User: A histidine sits on a strand beside a largely hydrophobic helix face in my target, the phosphotransferase IIA-like nitrogen-regulatory protein PtsN from Undibacterium.

Target: MNSFSKYLYPENILLNLCVEDKTQALVHIAALLEKQHQIDRGLIWGSLCAREKLGSTALGKGVALPHAQISALHHPMMVYASLATPIDFDSPDGLLVTELFVLLFPKERMDEHLQLLADVAGFVCDLPSRKRLCAAKDIESVLENFASWSIAPVST

Starting nanobody: QVQLVESGGGLVQAGGSLRLSCAVSGRIFSIGVMGWFRQAPGKEREFVATIIVPANILLYADSVKGRFTISRDTAKNMVFLQMNSLKIEDTALYYCAVQLKTRFSGGSLAENIDYWGQGTQVTVSS

Predicted structure:
Amino acid sequence: MNSFSKYLYPENILLNLCVEDKTQALVHIAALLEKQHQIDRGLIWGSLCAREKLGSTALGKGVALPHAQISALHHPMMVYASLATPIDFDSPDGLLVTELFVLLFPKERMDEHLQLLADVAGFVCDLPSRKRLCAAKDIESVLENFASWSIAPVST
Amino acid sequence: QVQLVESGGGLVQAGGSLRLSCAVSGRIFSIGVMGWFRQAPGKEREFVATIIVPANILLYADSVKGRFTISRDTAKNMVFLQMNSLKIEDTALYYCAVQLKTRFSGGSLAENIDYWGQGTQVTVSS
């Protein structure tokens, strides 16, 4: 079982999210986290926007991985969103984005949370894993696909 | 199987600049993370900067953010650390580090590094 699936709560899964652009997407996610987890939305939105200003978090092939350190967190937290309509996320391949994987982590123990970000990036960039997740029609299926992602053999 | 050779360290006055280089050779096709760590005398090794390769995500320790820049030359299998506005507290042995892709082991980034370089000394004087 992978080390990151436990940070994706059912209430943080948004299917067919209707937003018009990157700003609306990030504002919606910040509002979700404030409502569901009582984290200040200004802090979340501000931190995600500050990260985007350093360069787009779009990874290509229709996916973005917005991420930020949030001082109010005591443990990592993830949000998964599938978008009803593709949006522009300044992707390096010029394609529109249809999926968002958001990773938030506390400022303490940065080296442990950097490994978490590396692991999530590997998952998101693995096309077979993303295609299974994209086929999911409900929250339970999304959680199952996340939890079932297995460690591949180490190459020589 | 993977060998890391750092260069570019030395003695520099506070406020100065250095550029560290790390040549990566051997079987390099499965690299997931490349980066720099440092260790000052009497202290634990600490993260400085990293590139998460599949996503090209650049990350920096708070103590160096805005002053240091990590980059790579994929064609030459090189990773670089441009260090500007150096401070006395930046004095340390700097290690190039590589993590192979595809292991979810938990733990810290340092615990999951598969290959370390020998280190190159950076000494910042007043």

Advisor: Every structure and binding effect here is a prediction, not an experimental finding. Numbering runs sequentially along each chain, with no antibody scheme. Mutations are in the binder, and each variant is compared with the template, the best design so far.

User: Does Q99→F + S105→P make the binder stick better?

Advisor: No, predicted binding is worse. In CDR3, position 99 loses its hydrogen bond to target Q115 and finds no steady partner, while the proline only grazes target Q115 and D119. The pose also shifts.

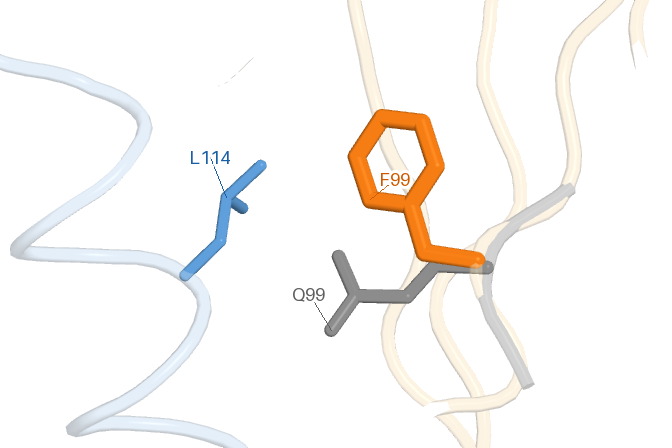
Q99→F near target L114, with the old binder overlaid on the new pose, the old side chain gray, the new one orange and target residues blue. The close-ups each come from a single predicted structure, whose polar contacts are dashed; the discussion ignores those that don't recur across predictions.

User: Would Q99→F + T102→I disrupt binding?

Advisor: Yes, it is predicted to disrupt binding severely. In the template, Q99 bonds to target Q115 and T102 brushes the target's C-terminal tail. The variant cannot be placed reliably, so no new contacts explain the drop.

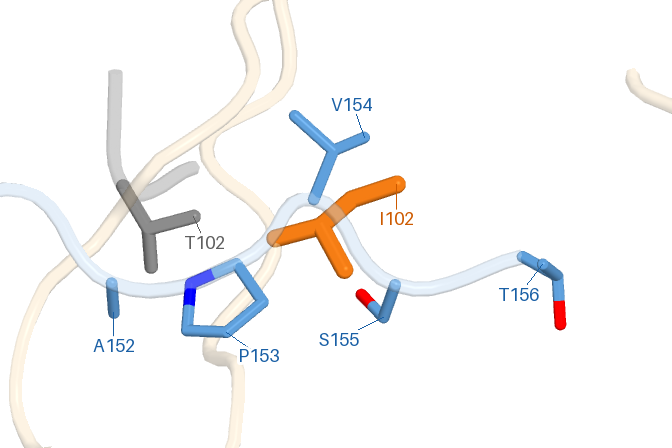
T102→I overlaid on the template's pose, beside target A152 through T156.

User: Should T102→I + S105→P bind worse than the template?

Advisor: Yes, it is expected to bind worse. Binder I102 makes only glancing contacts, while P105 rests against target D119 and K65 gains a hydrogen bond to target Q69. These contacts do not explain the decline.

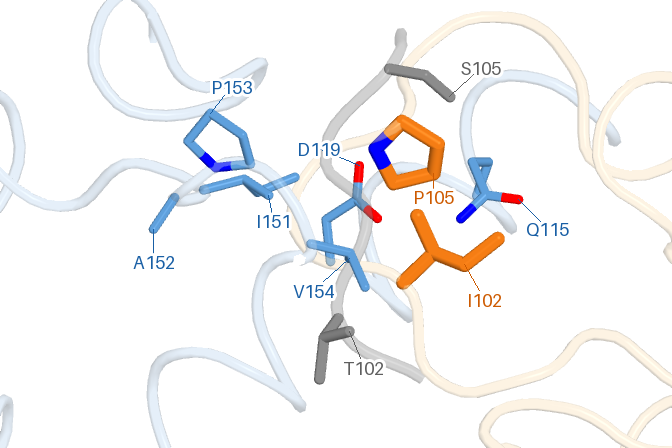
T102→I + S105→P with target Q115, D119 and I151 through V154.

User: Good or bad for binding: P54→V + A110→S?

Advisor: Good, by prediction, and this becomes the template. In CDR2, valine keeps proline's contact with target C125 and adds A121 on the same helix. Binder position 110, previously without a steady partner, now hydrogen-bonds to target D111 through both backbone and hydroxyl. Either the added packing or the new bonds could be responsible.

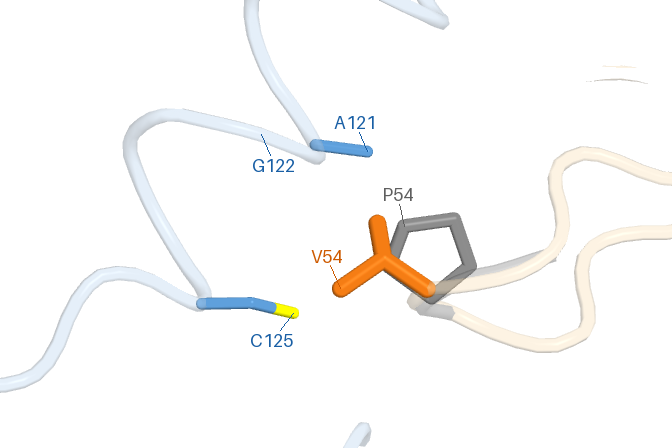
P54→V beside target A121, G122 and C125.

User: Does V54→F + I57→N improve binding?

Advisor: No, computed binding is far worse, and no reliable pose emerges. The template has V54 against target A121 and C125, and I57 against target L117 and the strand histidine, H67. A bulky ring may crowd the first patch, or a polar amide may suit the second poorly.

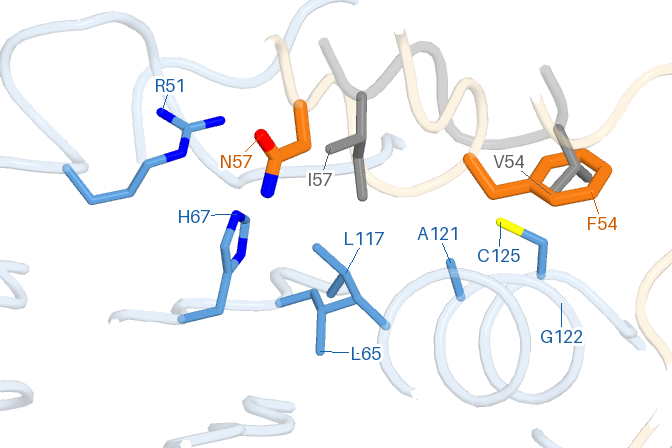
V54→F + I57→N with target H67, L117, A121 and C125.

User: Would Q99→N + F104→H disrupt binding?

Advisor: No, modelled binding looks undisturbed, and the template stays. The shorter amide loses the hydrogen bond to target Q115. Histidine trades phenylalanine's packing against target M1, N2 and S150 for faint contacts. A new salt bridge from binder D62 to target K107 may compensate.

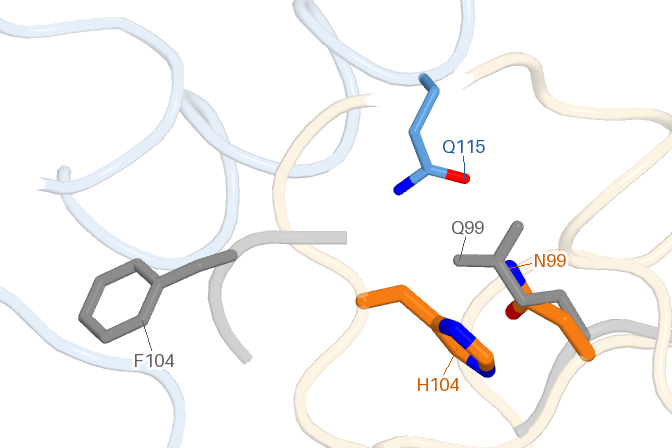
Q99→N + F104→H near target Q115, with the old binder overlaid on the new pose.

User: Should R103→Q + F104→L bind worse than the template?

Advisor: No, it is predicted to bind about the same, so the template is unchanged. Glutamine lies against target I151 as arginine does. Leucine gives up the ring's contacts and just skims target S3 and D119, suggesting that those ring contacts contribute little.

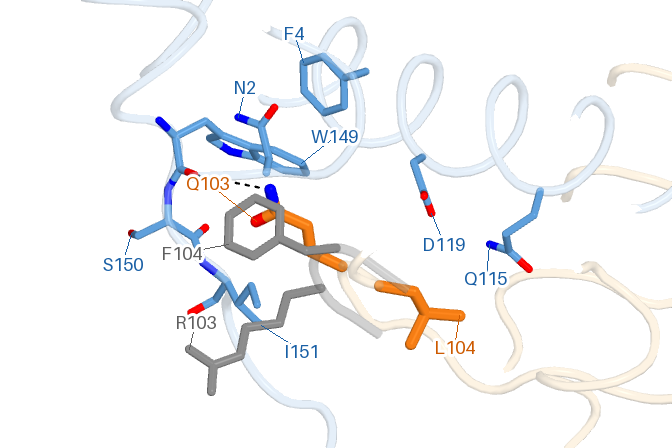
R103→Q + F104→L among target N2, D119, S150 and I151.

User: Good or bad for binding: T102→I + F104→Y?

Advisor: Good, the prediction says, and both mutations enter the template. Position 102 moves from brushing the tail to packing against target A118 and D119. The tyrosine lies against target D119, G122, W149 and I151, and its backbone hydrogen-bonds to target S3. T102→I also appears in two poorer variants, so any benefit from it seems to depend on context.

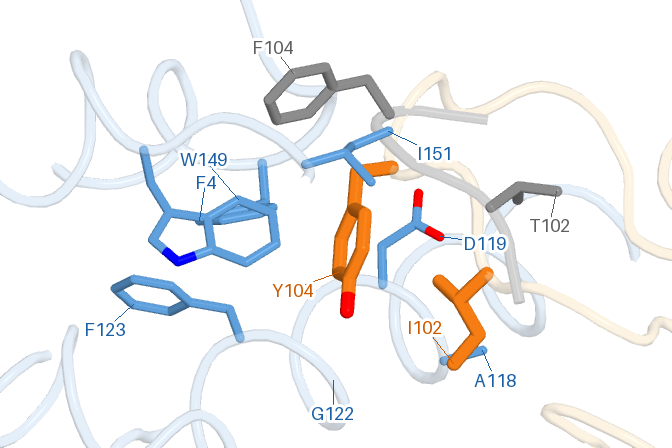
T102→I + F104→Y with target A118, D119, G122, W149 and I151.

User: Does V54→T + G107→P make the binder stick better?

Advisor: No, predicted binding is much worse. Threonine only grazes target C125, where valine packs, and proline loses glycine's light touch on target Q115. Binder I102 also leaves target A118 and D119. A hydroxyl may be unwelcome on the nonpolar patch, or proline may restrict the shape of CDR3.

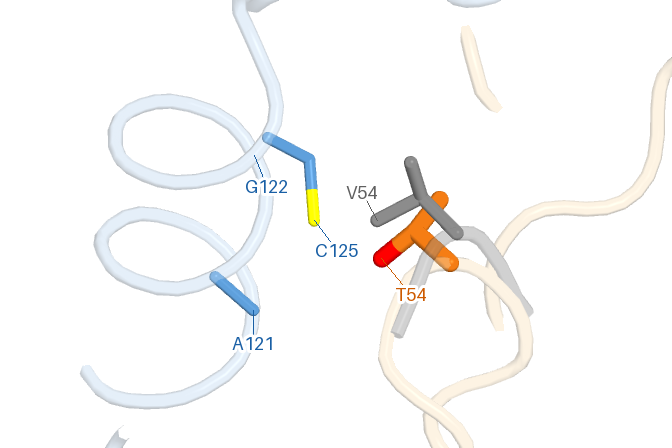
V54→T beside target A121, G122 and C125.

User: Would Y104→S + L109→G disrupt binding?

Advisor: Yes, computed binding falls sharply. Tyrosine's contacts vanish, as do leucine's packing against target L114 and its backbone bonds to target D111. Neither replacement makes steady contact and the pose shifts, plausibly because so much packing surface is removed.

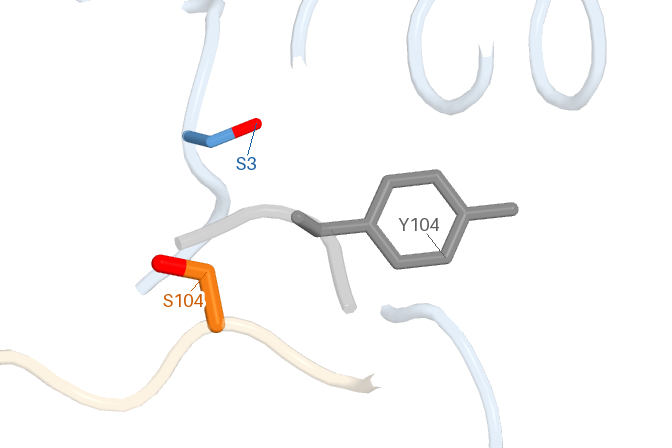
Y104→S near target S3, with the old binder overlaid on the new pose.

User: Should K101→L + G107→T bind worse than the template?

Advisor: Yes, it is expected to bind far worse, with no dependable pose. In the template, K101 merely brushes target V154, and G107 skims target E112 and Q115, which explains little. Both variants replacing G107 fare badly, so the loop may need glycine's flexibility, though neither isolates it.

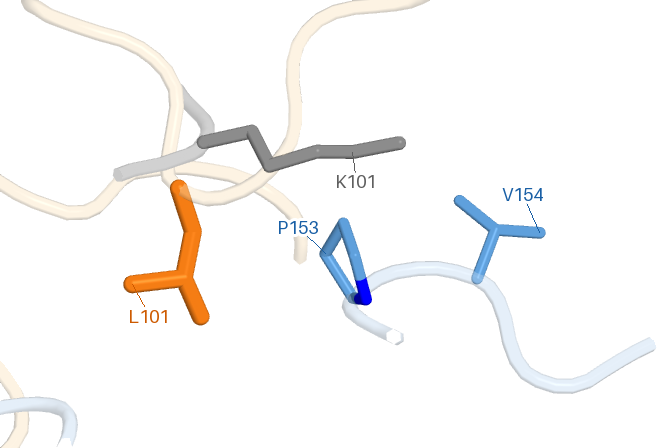
K101→L overlaid on the template's pose, near target P153 and V154.

User: Good or bad for binding: Q99→F + D114→N?

Advisor: Good, as modelled, making this the new template. Position 99 swaps its hydrogen bond to target Q115 for packing against target D111, which binder N114 now lightly touches. The pose shifts, bringing binder V33 and F37 onto target L114, while binder I102 leaves the helix.

Covering that leucine may help, as may removing a negative charge near target D111. Q99→F fares poorly in its earlier pairings, so the ring alone cannot take the credit.

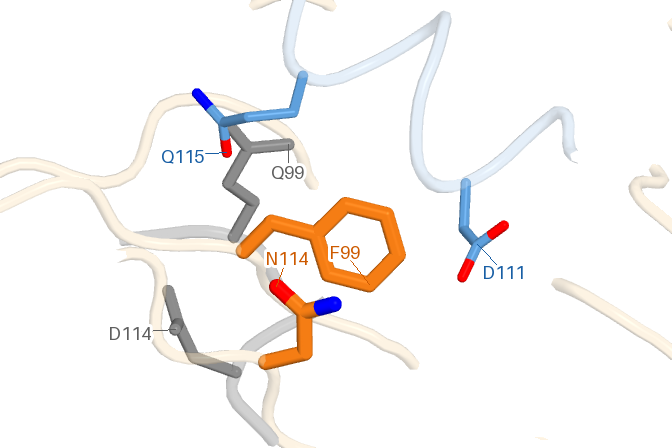
Q99→F + D114→N near target D111 and Q115, with the old binder overlaid on the new pose.

User: Does I52→M + F99→N improve binding?

Advisor: No, predicted binding is far worse. Isoleucine spans target L114, L117 and A118, whereas methionine reaches A121 instead. Position 99 moves from target D111 to L114 and Q115 as the pose shifts. The branched isoleucine may fit this helix face better.

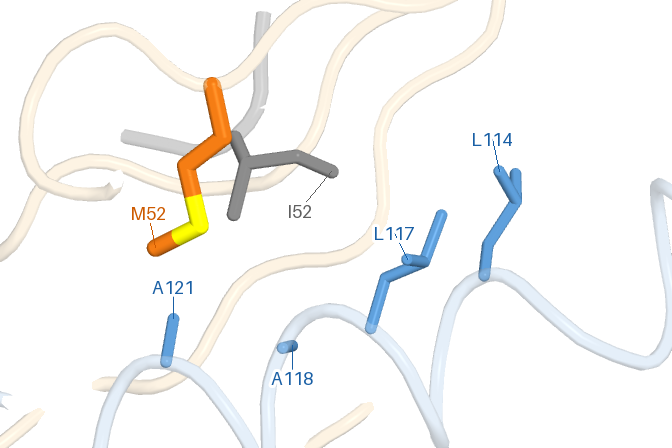
I52→M with target L114, L117, A118 and A121.

User: Would I102→V + R103→I disrupt binding?

Advisor: Yes, modelled binding is weaker. Binder I102 only brushes the tail, but R103 packs against target I151 and P153 and hydrogen-bonds to the backbone of target I151 and V154. Neither replacement holds a contact, and binder S105 loses its bonds to V154. Releasing the tail is the likely cost.

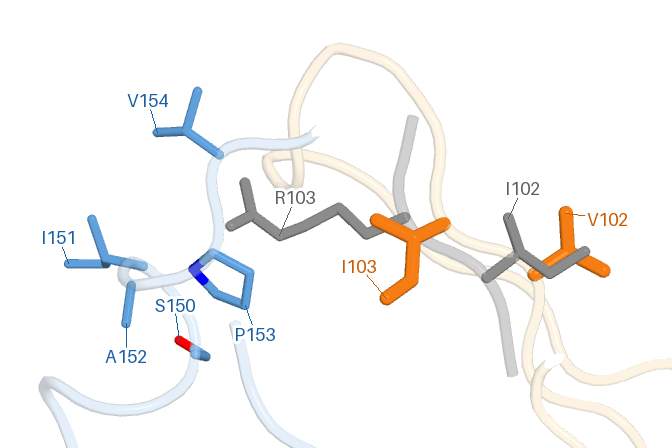
I102→V + R103→I beside target S150 through V154.

User: Should K101→F + I102→F bind worse than the template?

Advisor: Yes, much worse by prediction. In this template, K101 lies against target Q115, D119 and I151 and forms a salt bridge with D119. Phenylalanine cannot pair with that charge, which may explain part of the loss. Both rings make only faint contacts, and the pose shifts.

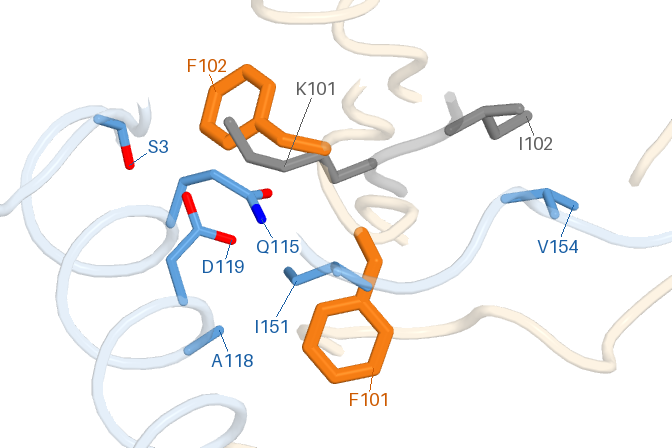
K101→F + I102→F with target S3, Q115, A118, D119 and I151.

User: Good or bad for binding: V54→S + S105→Y?

Advisor: Bad, with a large predicted loss. Serine merely grazes target A121 and C125, where valine packs. Tyrosine rests on target A152 and V154 but loses the hydrogen bonds from binder S105 to V154. Both polar replacements of V54 occur in much poorer variants, suggesting a hydrophobic preference there.

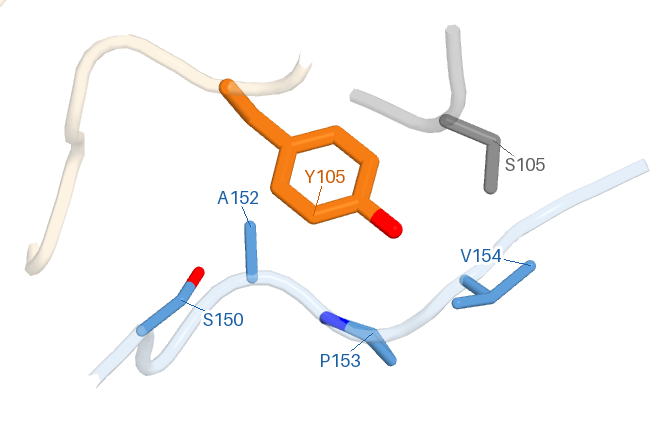
S105→Y near target A152 through V154, with the old binder overlaid on the new pose.

User: Does I102→Y + R103→Y make the binder stick better?

Advisor: No, computed binding is far worse. Binder Y102 finds no steady partner, and Y103 keeps target I151 but none of arginine's hydrogen bonds. Binder S105 also loses its backbone bond to target V154, and binder F37 leaves target L114, so the damage seems to spread beyond the mutations.

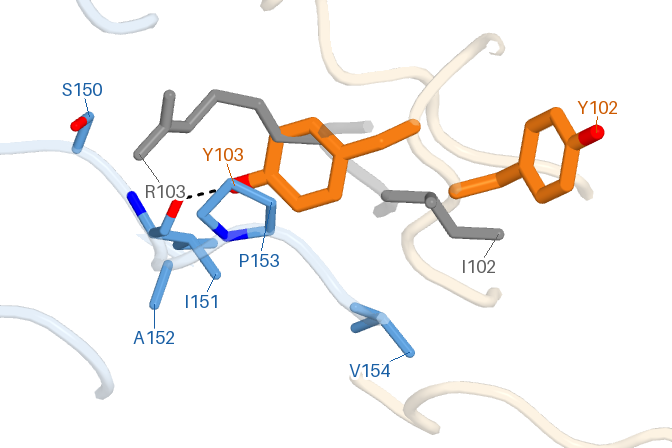
I102→Y + R103→Y beside target S150 through V154.

User: Which design is best overall?

Advisor: The one carrying P54→V + Q99→F + T102→I + F104→Y + A110→S + D114→N. It is predicted to bind far better than the start, with a confidently modelled interface.

Its sequence: QVQLVESGGGLVQAGGSLRLSCAVSGRIFSIGVMGWFRQAPGKEREFVATIIVVANILLYADSVKGRFTISRDTAKNMVFLQMNSLKIEDTALYYCAVFLKIRYSGGSLSENINYWGQGTQVTVSS

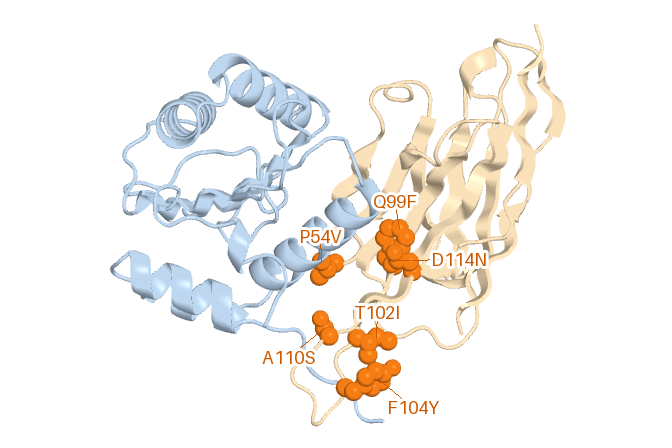
The final complex, with the target pale blue, the binder pale orange and side chains that differ from the start as orange spheres.

User: What does this target want from a binder?

Advisor: The predictions favor hydrophobic cover for the target's helix face. Binder V33, F37, F47, T50, I52 and L59 surround target L114, with the branched I52 also reaching L117 and A118. A compact, nonpolar binder V54 suits target A121 and C125, while binder I57 meets target H67 and binder F99 rests against target D111.

Beside that patch, they favor polar partners in CDR3: a positive K101 for target D119, and R103 and S105 to hydrogen-bond with the backbone of the target's tail, where binder Y104 adds packing.

Because the mutations come in pairs, individual preferences remain inferences. Still, the predictions argue against polar or bulky residues at binder position 54, replacing I52, I57 or G107, shrinking 104 and 109 together, and trading the salt bridge or tail hydrogen bonds for hydrophobic bulk.